Q: The target is a bacterial anti-sigma factor antagonist, or possibly one domain of it: MEGNILVIQVEEQRVDMVIARRFREMLAEQIKEHPRQIILDLTRASYFDSSALGALVAFLKDIRAYGGHLVLCNLSRSLLALLKLSKLDLLFDIKGSIEEAKSYMKSSVTG

The starting binder is a nanobody: QWQLVESGGGLVQAGGSLRLSCTASGFIFSLTAMGWYRQTAGNEREWVALISSEGETLYADSVKGRFTISRDNAKNTVYLQMNSLKPEDTAVYYCTAFQLDRSTLDFDFYWGQGTPVTVSS

Where is the site?

A: It is mostly helical, with hydrophobic target residues such as Val57, Leu85, Leu88 and Leu91 alongside polar Ser50, Ser86, Lys61 and Lys87. Numbering runs sequentially along each chain rather than by an antibody scheme. Every structure and binding outcome here is predicted, not measured.

Q: Is p.Ser52Asn with p.Arg102Tyr and p.Phe109Asp an upgrade?

A: Yes, a large predicted upgrade, and it becomes the parent, the design to beat. In CDR2, Asn52 adds a hydrogen bond to the backbone of target Leu85. In CDR3, Tyr102 removes a positive charge beside target Lys87, reaches target Leu91 and bonds to target Ser86's backbone. Asp109 trades packing against target Ser50 and Ser51 for a hydrogen bond to the former. Any of the three may contribute.

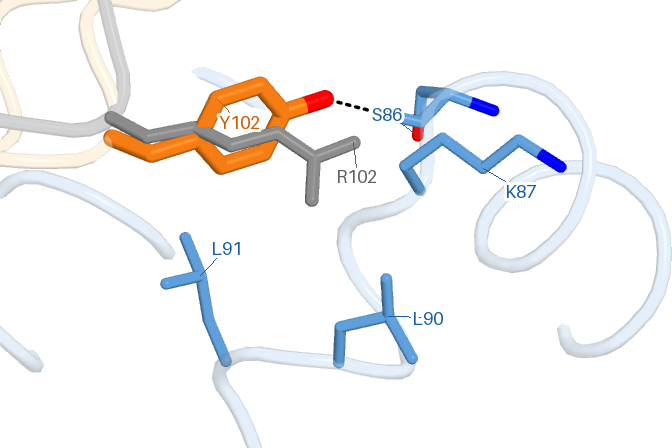
Here p.Arg102Tyr appears by target Ser86, Lys87 and Leu91, with the old side chain gray, the new orange and the target blue. Each close-up shows one of several predicted models, with close polar atoms joined by dashes; the text counts only contacts that most of the models share.

Q: Are p.Glu54Ala, p.Tyr102Gly and p.Phe107Tyr likely to strengthen binding?

A: No, they are predicted to weaken it greatly. No reliable pose emerges, so the reasons are inferred from the parent. Alanine cannot keep Glu54's salt bridge to target Lys87, glycine lacks Tyr102's ring, and Tyr107 brings a hydroxyl toward target Leu53 and Gly54.

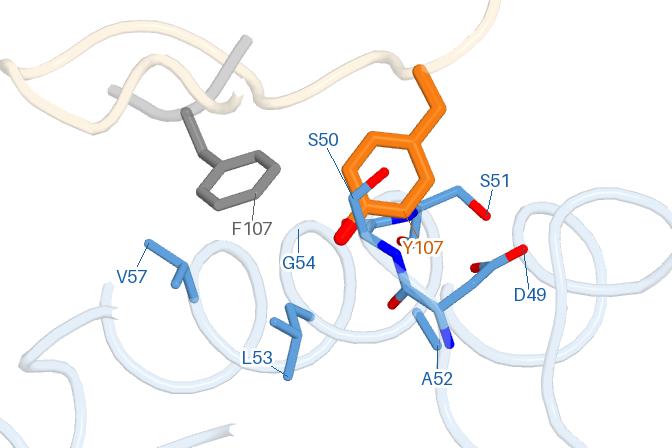
The p.Phe107Tyr variant is overlaid on the parent's pose near target Leu53, Gly54 and Val57.

Q: So if I introduce p.Leu58Trp, p.Leu100Phe and p.Leu105Trp, does binding go down?

A: Yes, predicted binding drops sharply. Phe100 gains target Leu91, but Trp105 exchanges that leucine for target Arg64, and CDR2's Trp58 loses target Leu82. Asn52's hydrogen bond and Glu56's salt bridge to target Lys87 also disappear, suggesting that the bulky rings disturb the fit.

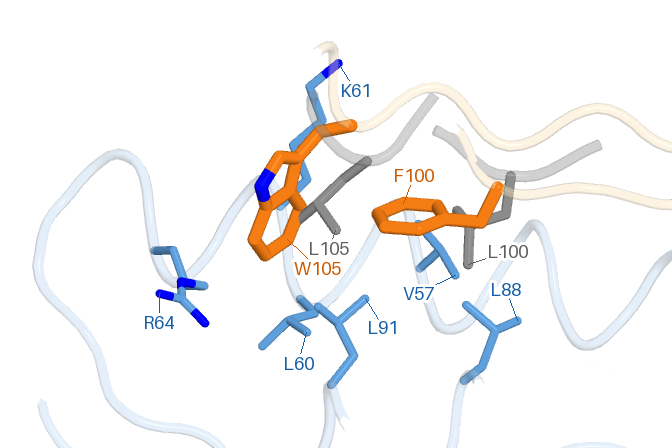
Both p.Leu105Trp and p.Leu100Phe are shown with target Val57, Lys61, Arg64 and Leu91.

Q: True or false: p.Asn52Tyr with p.Leu105Asp would cost some binding.

A: True, much of the predicted binding is lost, and the pose is uncertain. Tyrosine may be too large for Asn52's place against target Leu85, while aspartate seems a poor substitute for a leucine touching target Leu60 and Leu91.

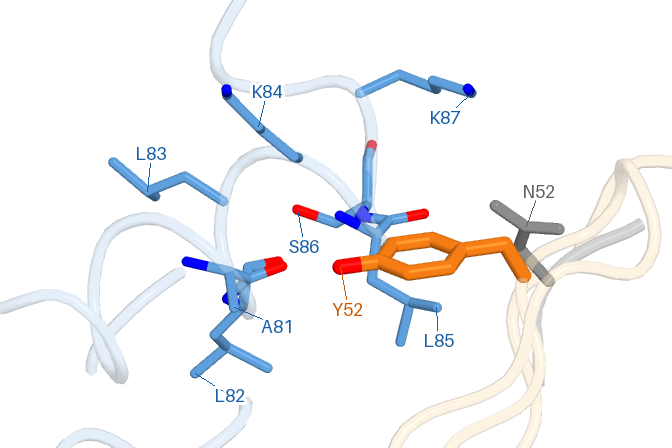
The p.Asn52Tyr variant is overlaid on the parent's pose near target Leu85 and Ser86.

Q: Do p.Ala33Asn and p.Ser103Arg make this a better binder?

A: No, it is predicted to be about the same, so the parent stays. In CDR1, Asn33 picks up target Ser86 as Thr32 lets go, perhaps an even trade. Position 103 has no stable contact with either side chain.

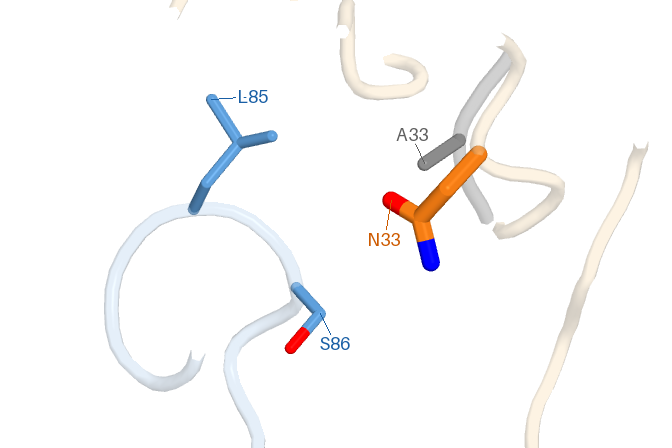
The mutation p.Ala33Asn is drawn beside target Leu85 and Ser86.

Q: Is a round of p.Tyr102Asp, p.Thr104Gln and p.Asp109Thr an upgrade?

A: No, a predicted downgrade. Asp102 gives up tyrosine's contacts with target Ser86, Lys87 and Leu91, and Thr109 loses the hydrogen bond to target Ser50; either could matter. Position 104 still bonds to target Lys61, using its backbone.

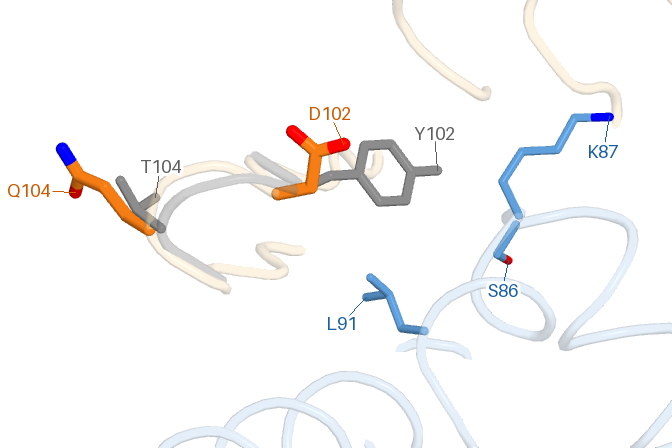
Both p.Tyr102Asp and p.Thr104Gln appear with target Ser86, Lys87 and Leu91.

Q: Are p.Gln99Arg and p.Leu100Val likely to strengthen binding?

A: Yes, the prediction improves, and this becomes the parent. In CDR3, position 99 has no lasting contact before or after, while the smaller Val100 keeps target Leu88 and loses target Val57. These contacts do not explain the gain.

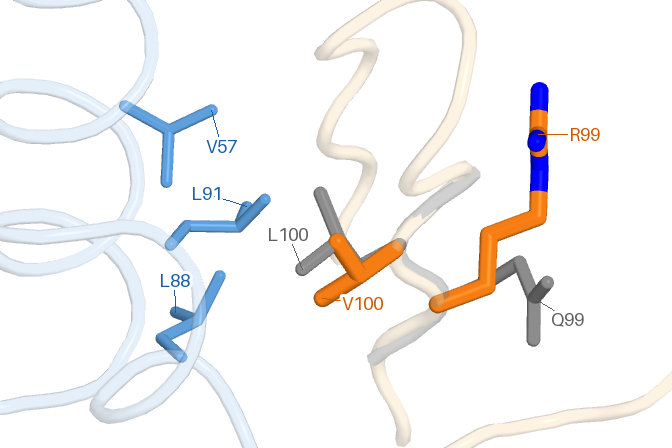
The pair p.Leu100Val and p.Gln99Arg is shown with target Val57, Leu88 and Leu91.

Q: If I introduce p.Leu58Lys, p.Leu105Glu and p.Phe107Ser, does binding go down?

A: Yes, it drops steeply in the prediction, leaving no trustworthy pose. In the parent, Leu58 covers target Ala81, Leu82 and Leu85, Leu105 meets target Leu60 and Leu91, and Phe107 lies against target Leu53 and Val57. Charged or small polar replacements probably suit these greasy surfaces poorly.

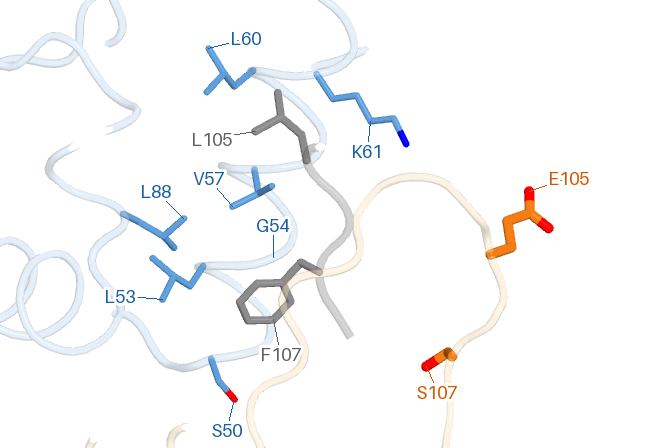
Both p.Leu105Glu and p.Phe107Ser are overlaid on the parent's pose near target Leu53, Val57 and Leu60.

Q: True or false: p.Thr32Ser with p.Asp109His would cost some binding.

A: True, predicted binding falls. Ser32 lacks threonine's methyl and its contact with target Ser86, and Phe107 loses target Ser50. Yet His109 hydrogen-bonds to target Ser50 and Ser51, which Asp109 only grazes in this parent, so the cause is unclear.

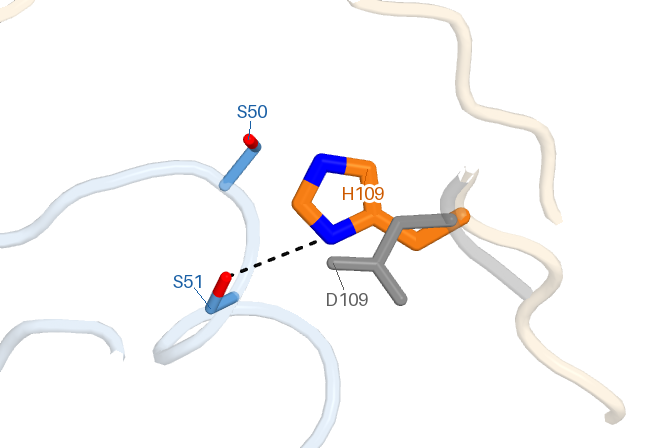
The mutation p.Asp109His appears beside target Ser50 and Ser51.

Q: Do p.Leu50Asn, p.Leu105Val and p.Asp109Thr make a better binder?

A: No, a worse one, as modelled. CDR2's Asn50 still touches target Leu85, but with a polar side chain, and the shorter Val105 swaps target Leu91 for target Arg64. Thr109, like the aspartate, makes little contact. Poorer hydrophobic packing is a plausible cause.

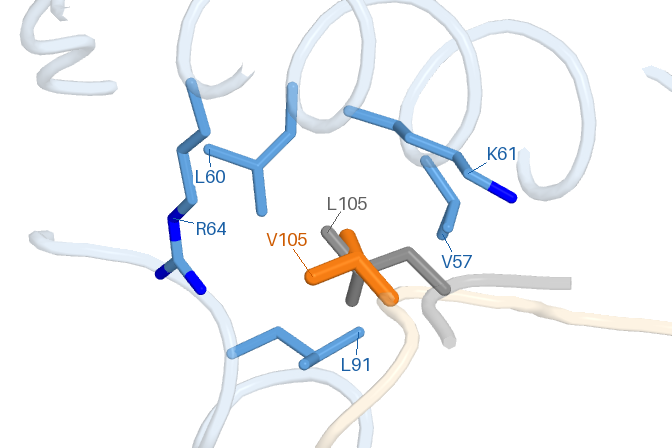
The mutation p.Leu105Val is shown among target Leu60, Lys61, Arg64 and Leu91.

Q: Is p.Phe98Gln with p.Asp106Trp an upgrade?

A: No, more of a predicted sidegrade, and it is not kept. In CDR3, Gln98 replaces ring packing with a hydrogen bond to target Ser86, while Trp106 forfeits a salt bridge to target Lys61 and merely brushes target Val57. New contacts, including Phe107 against target Leu88, may compensate.

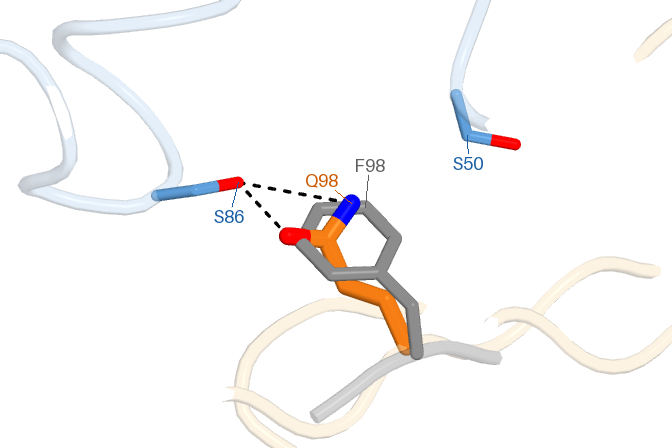
The mutation p.Phe98Gln is drawn with target Ser50 and Ser86.

Q: Are p.Leu50Arg and p.Glu54Lys likely to strengthen binding?

A: No, they are expected to weaken it severely, and the pose changes. Arg50 leaves target Leu85 for a salt bridge with target Asp89. Lys54 loses the bridge to target Lys87 and lands near another positive charge, target Lys95. Added positive charge seems ill-suited to this part of CDR2.

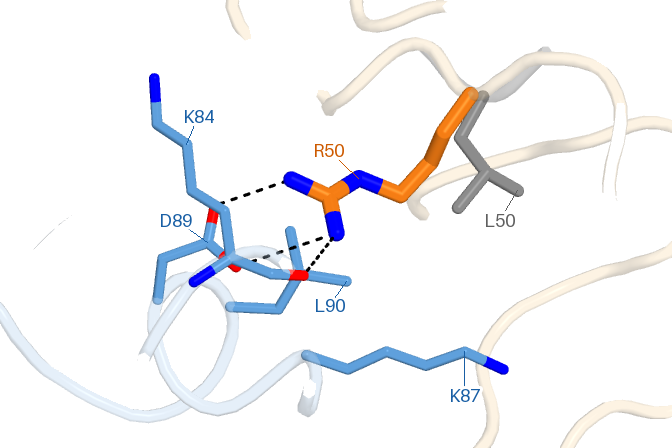
The mutation p.Leu50Arg appears near target Asp89 and Leu90, with the parent overlaid on the new pose.

Q: So with p.Asn52Asp, p.Thr57Val and p.Val100Thr, does binding go down?

A: Yes, predicted binding drops a long way. Asp52 gains a salt bridge to target Lys87, but Glu56 loses its own, and aspartate cannot donate asparagine's hydrogen bond to target Leu85's backbone. Thr100 sets a more polar side chain against target Leu88, which may also hurt. Position 57 only skims target Leu85 either way.

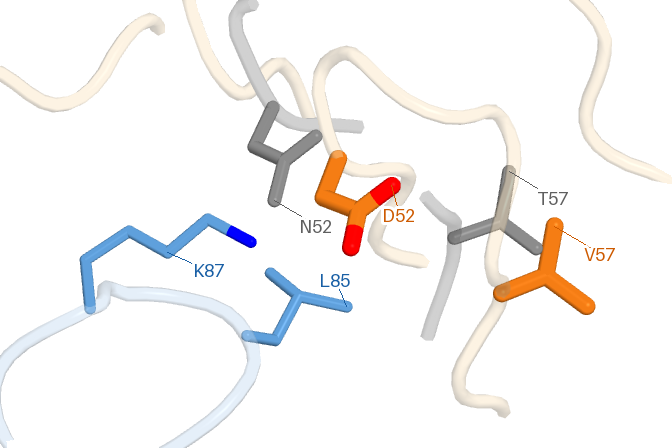
Both p.Asn52Asp and p.Thr57Val are shown by target Leu85 and Lys87.

Q: True or false: p.Tyr102Phe with p.Asp109Lys would cost some binding.

A: True, and the predicted loss is large. Phe102 keeps its ring against target Lys87 and Leu91 but loses the hydrogen bond to target Ser86. Lys109 bonds to target Ser50, yet reverses the charge. This round cannot separate the two effects.

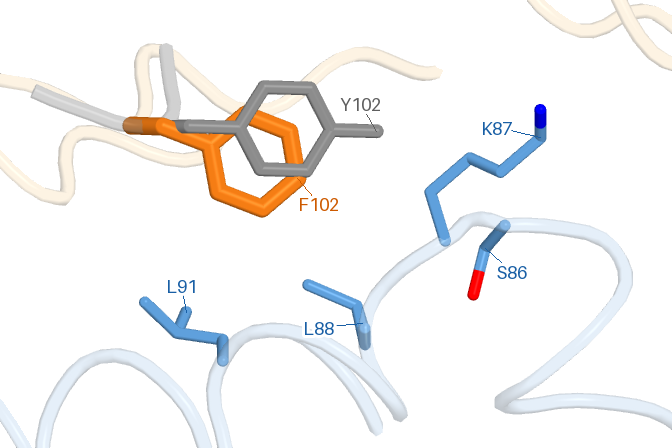
The mutation p.Tyr102Phe is drawn with target Ser86, Lys87, Leu88 and Leu91.

Q: Do p.Thr32Ser, p.Ala33Asn and p.Asp108Phe make a better binder?

A: Yes, by prediction they do, giving a new parent. Asn33 takes over target Ser86 from position 32, Val100 gains target Leu91, and Tyr102's hydrogen bond moves to target Lys87's backbone. Position 108 has no persistent contact in either form, and no single mutation can take the credit.

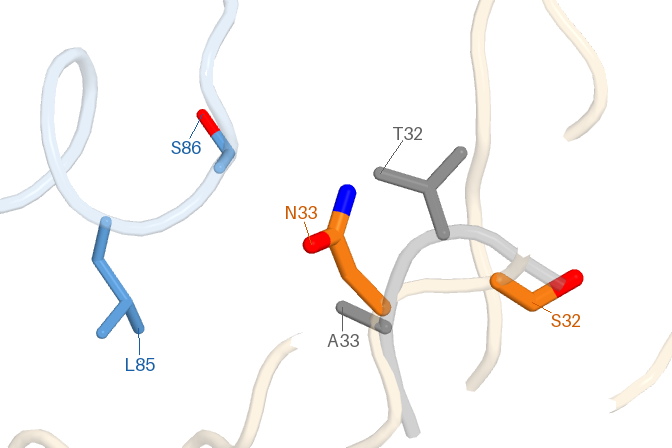
Both p.Ala33Asn and p.Thr32Ser appear beside target Leu85 and Ser86.

Q: Is a round of p.Glu54Asp, p.Leu58Phe and p.Tyr102Phe an upgrade?

A: No, a predicted sidegrade, so the parent stands. Asp54 keeps the salt bridge to target Lys87, Phe58 still covers target Ala81 and Leu85, and Phe102 retains target Leu91 without the hydrogen bond. This hints that the hydroxyl is dispensable, and that Lys109 is the likelier problem in the earlier pair.

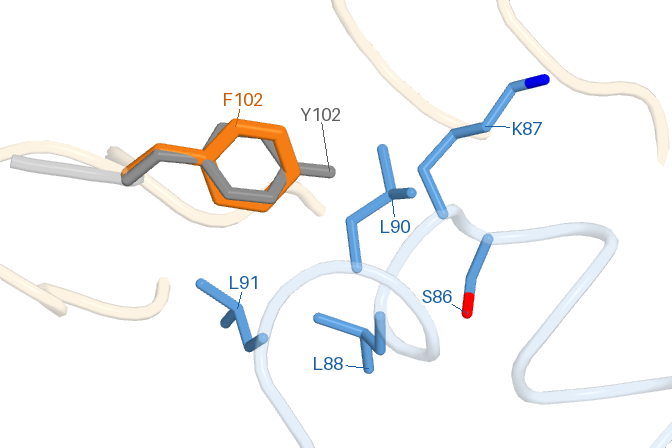
The mutation p.Tyr102Phe is shown among target Lys87, Leu88, Leu90 and Leu91.

Q: Which design comes out best overall?

A: The one carrying p.Thr32Ser, p.Ala33Asn, p.Ser52Asn, p.Gln99Arg, p.Leu100Val, p.Arg102Tyr, p.Asp108Phe and p.Phe109Asp. It is predicted to bind far better than the start, with a confidently modelled interface.

Its sequence is: QWQLVESGGGLVQAGGSLRLSCTASGFIFSLSNMGWYRQTAGNEREWVALINSEGETLYADSVKGRFTISRDNAKNTVYLQMNSLKPEDTAVYYCTAFRVDYSTLDFFDYWGQGTPVTVSS

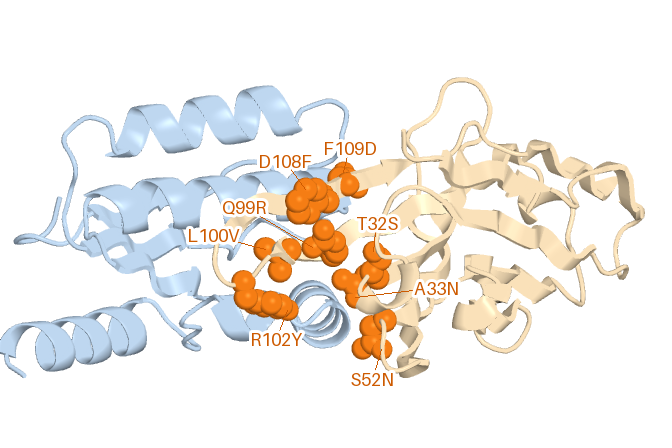
The whole complex shows the target pale blue, the binder pale orange and side chains changed from the start as orange spheres.

Q: What does this target want from a binder?

A: The predictions favor hydrophobic side chains at binder positions 50 and 58 against target Leu85, and at 100, 105 and 107 across target Leu53, Val57, Leu60, Leu88 and Leu91. They also favor an aromatic ring at 102, asparagine at 52 to bond to the target's backbone, an acid at 54 for target Lys87, and aspartate at 109 by target Ser50 and Ser51. Framework residues Tyr37, Glu44, Arg45 and Trp47 supply further contacts, though no round tests them.

The predictions disfavor making the hydrophobic positions polar, enlarging several at once, or placing positive charges at 50, 54 or 109. Because every round combines mutations, each single-position preference remains an inference.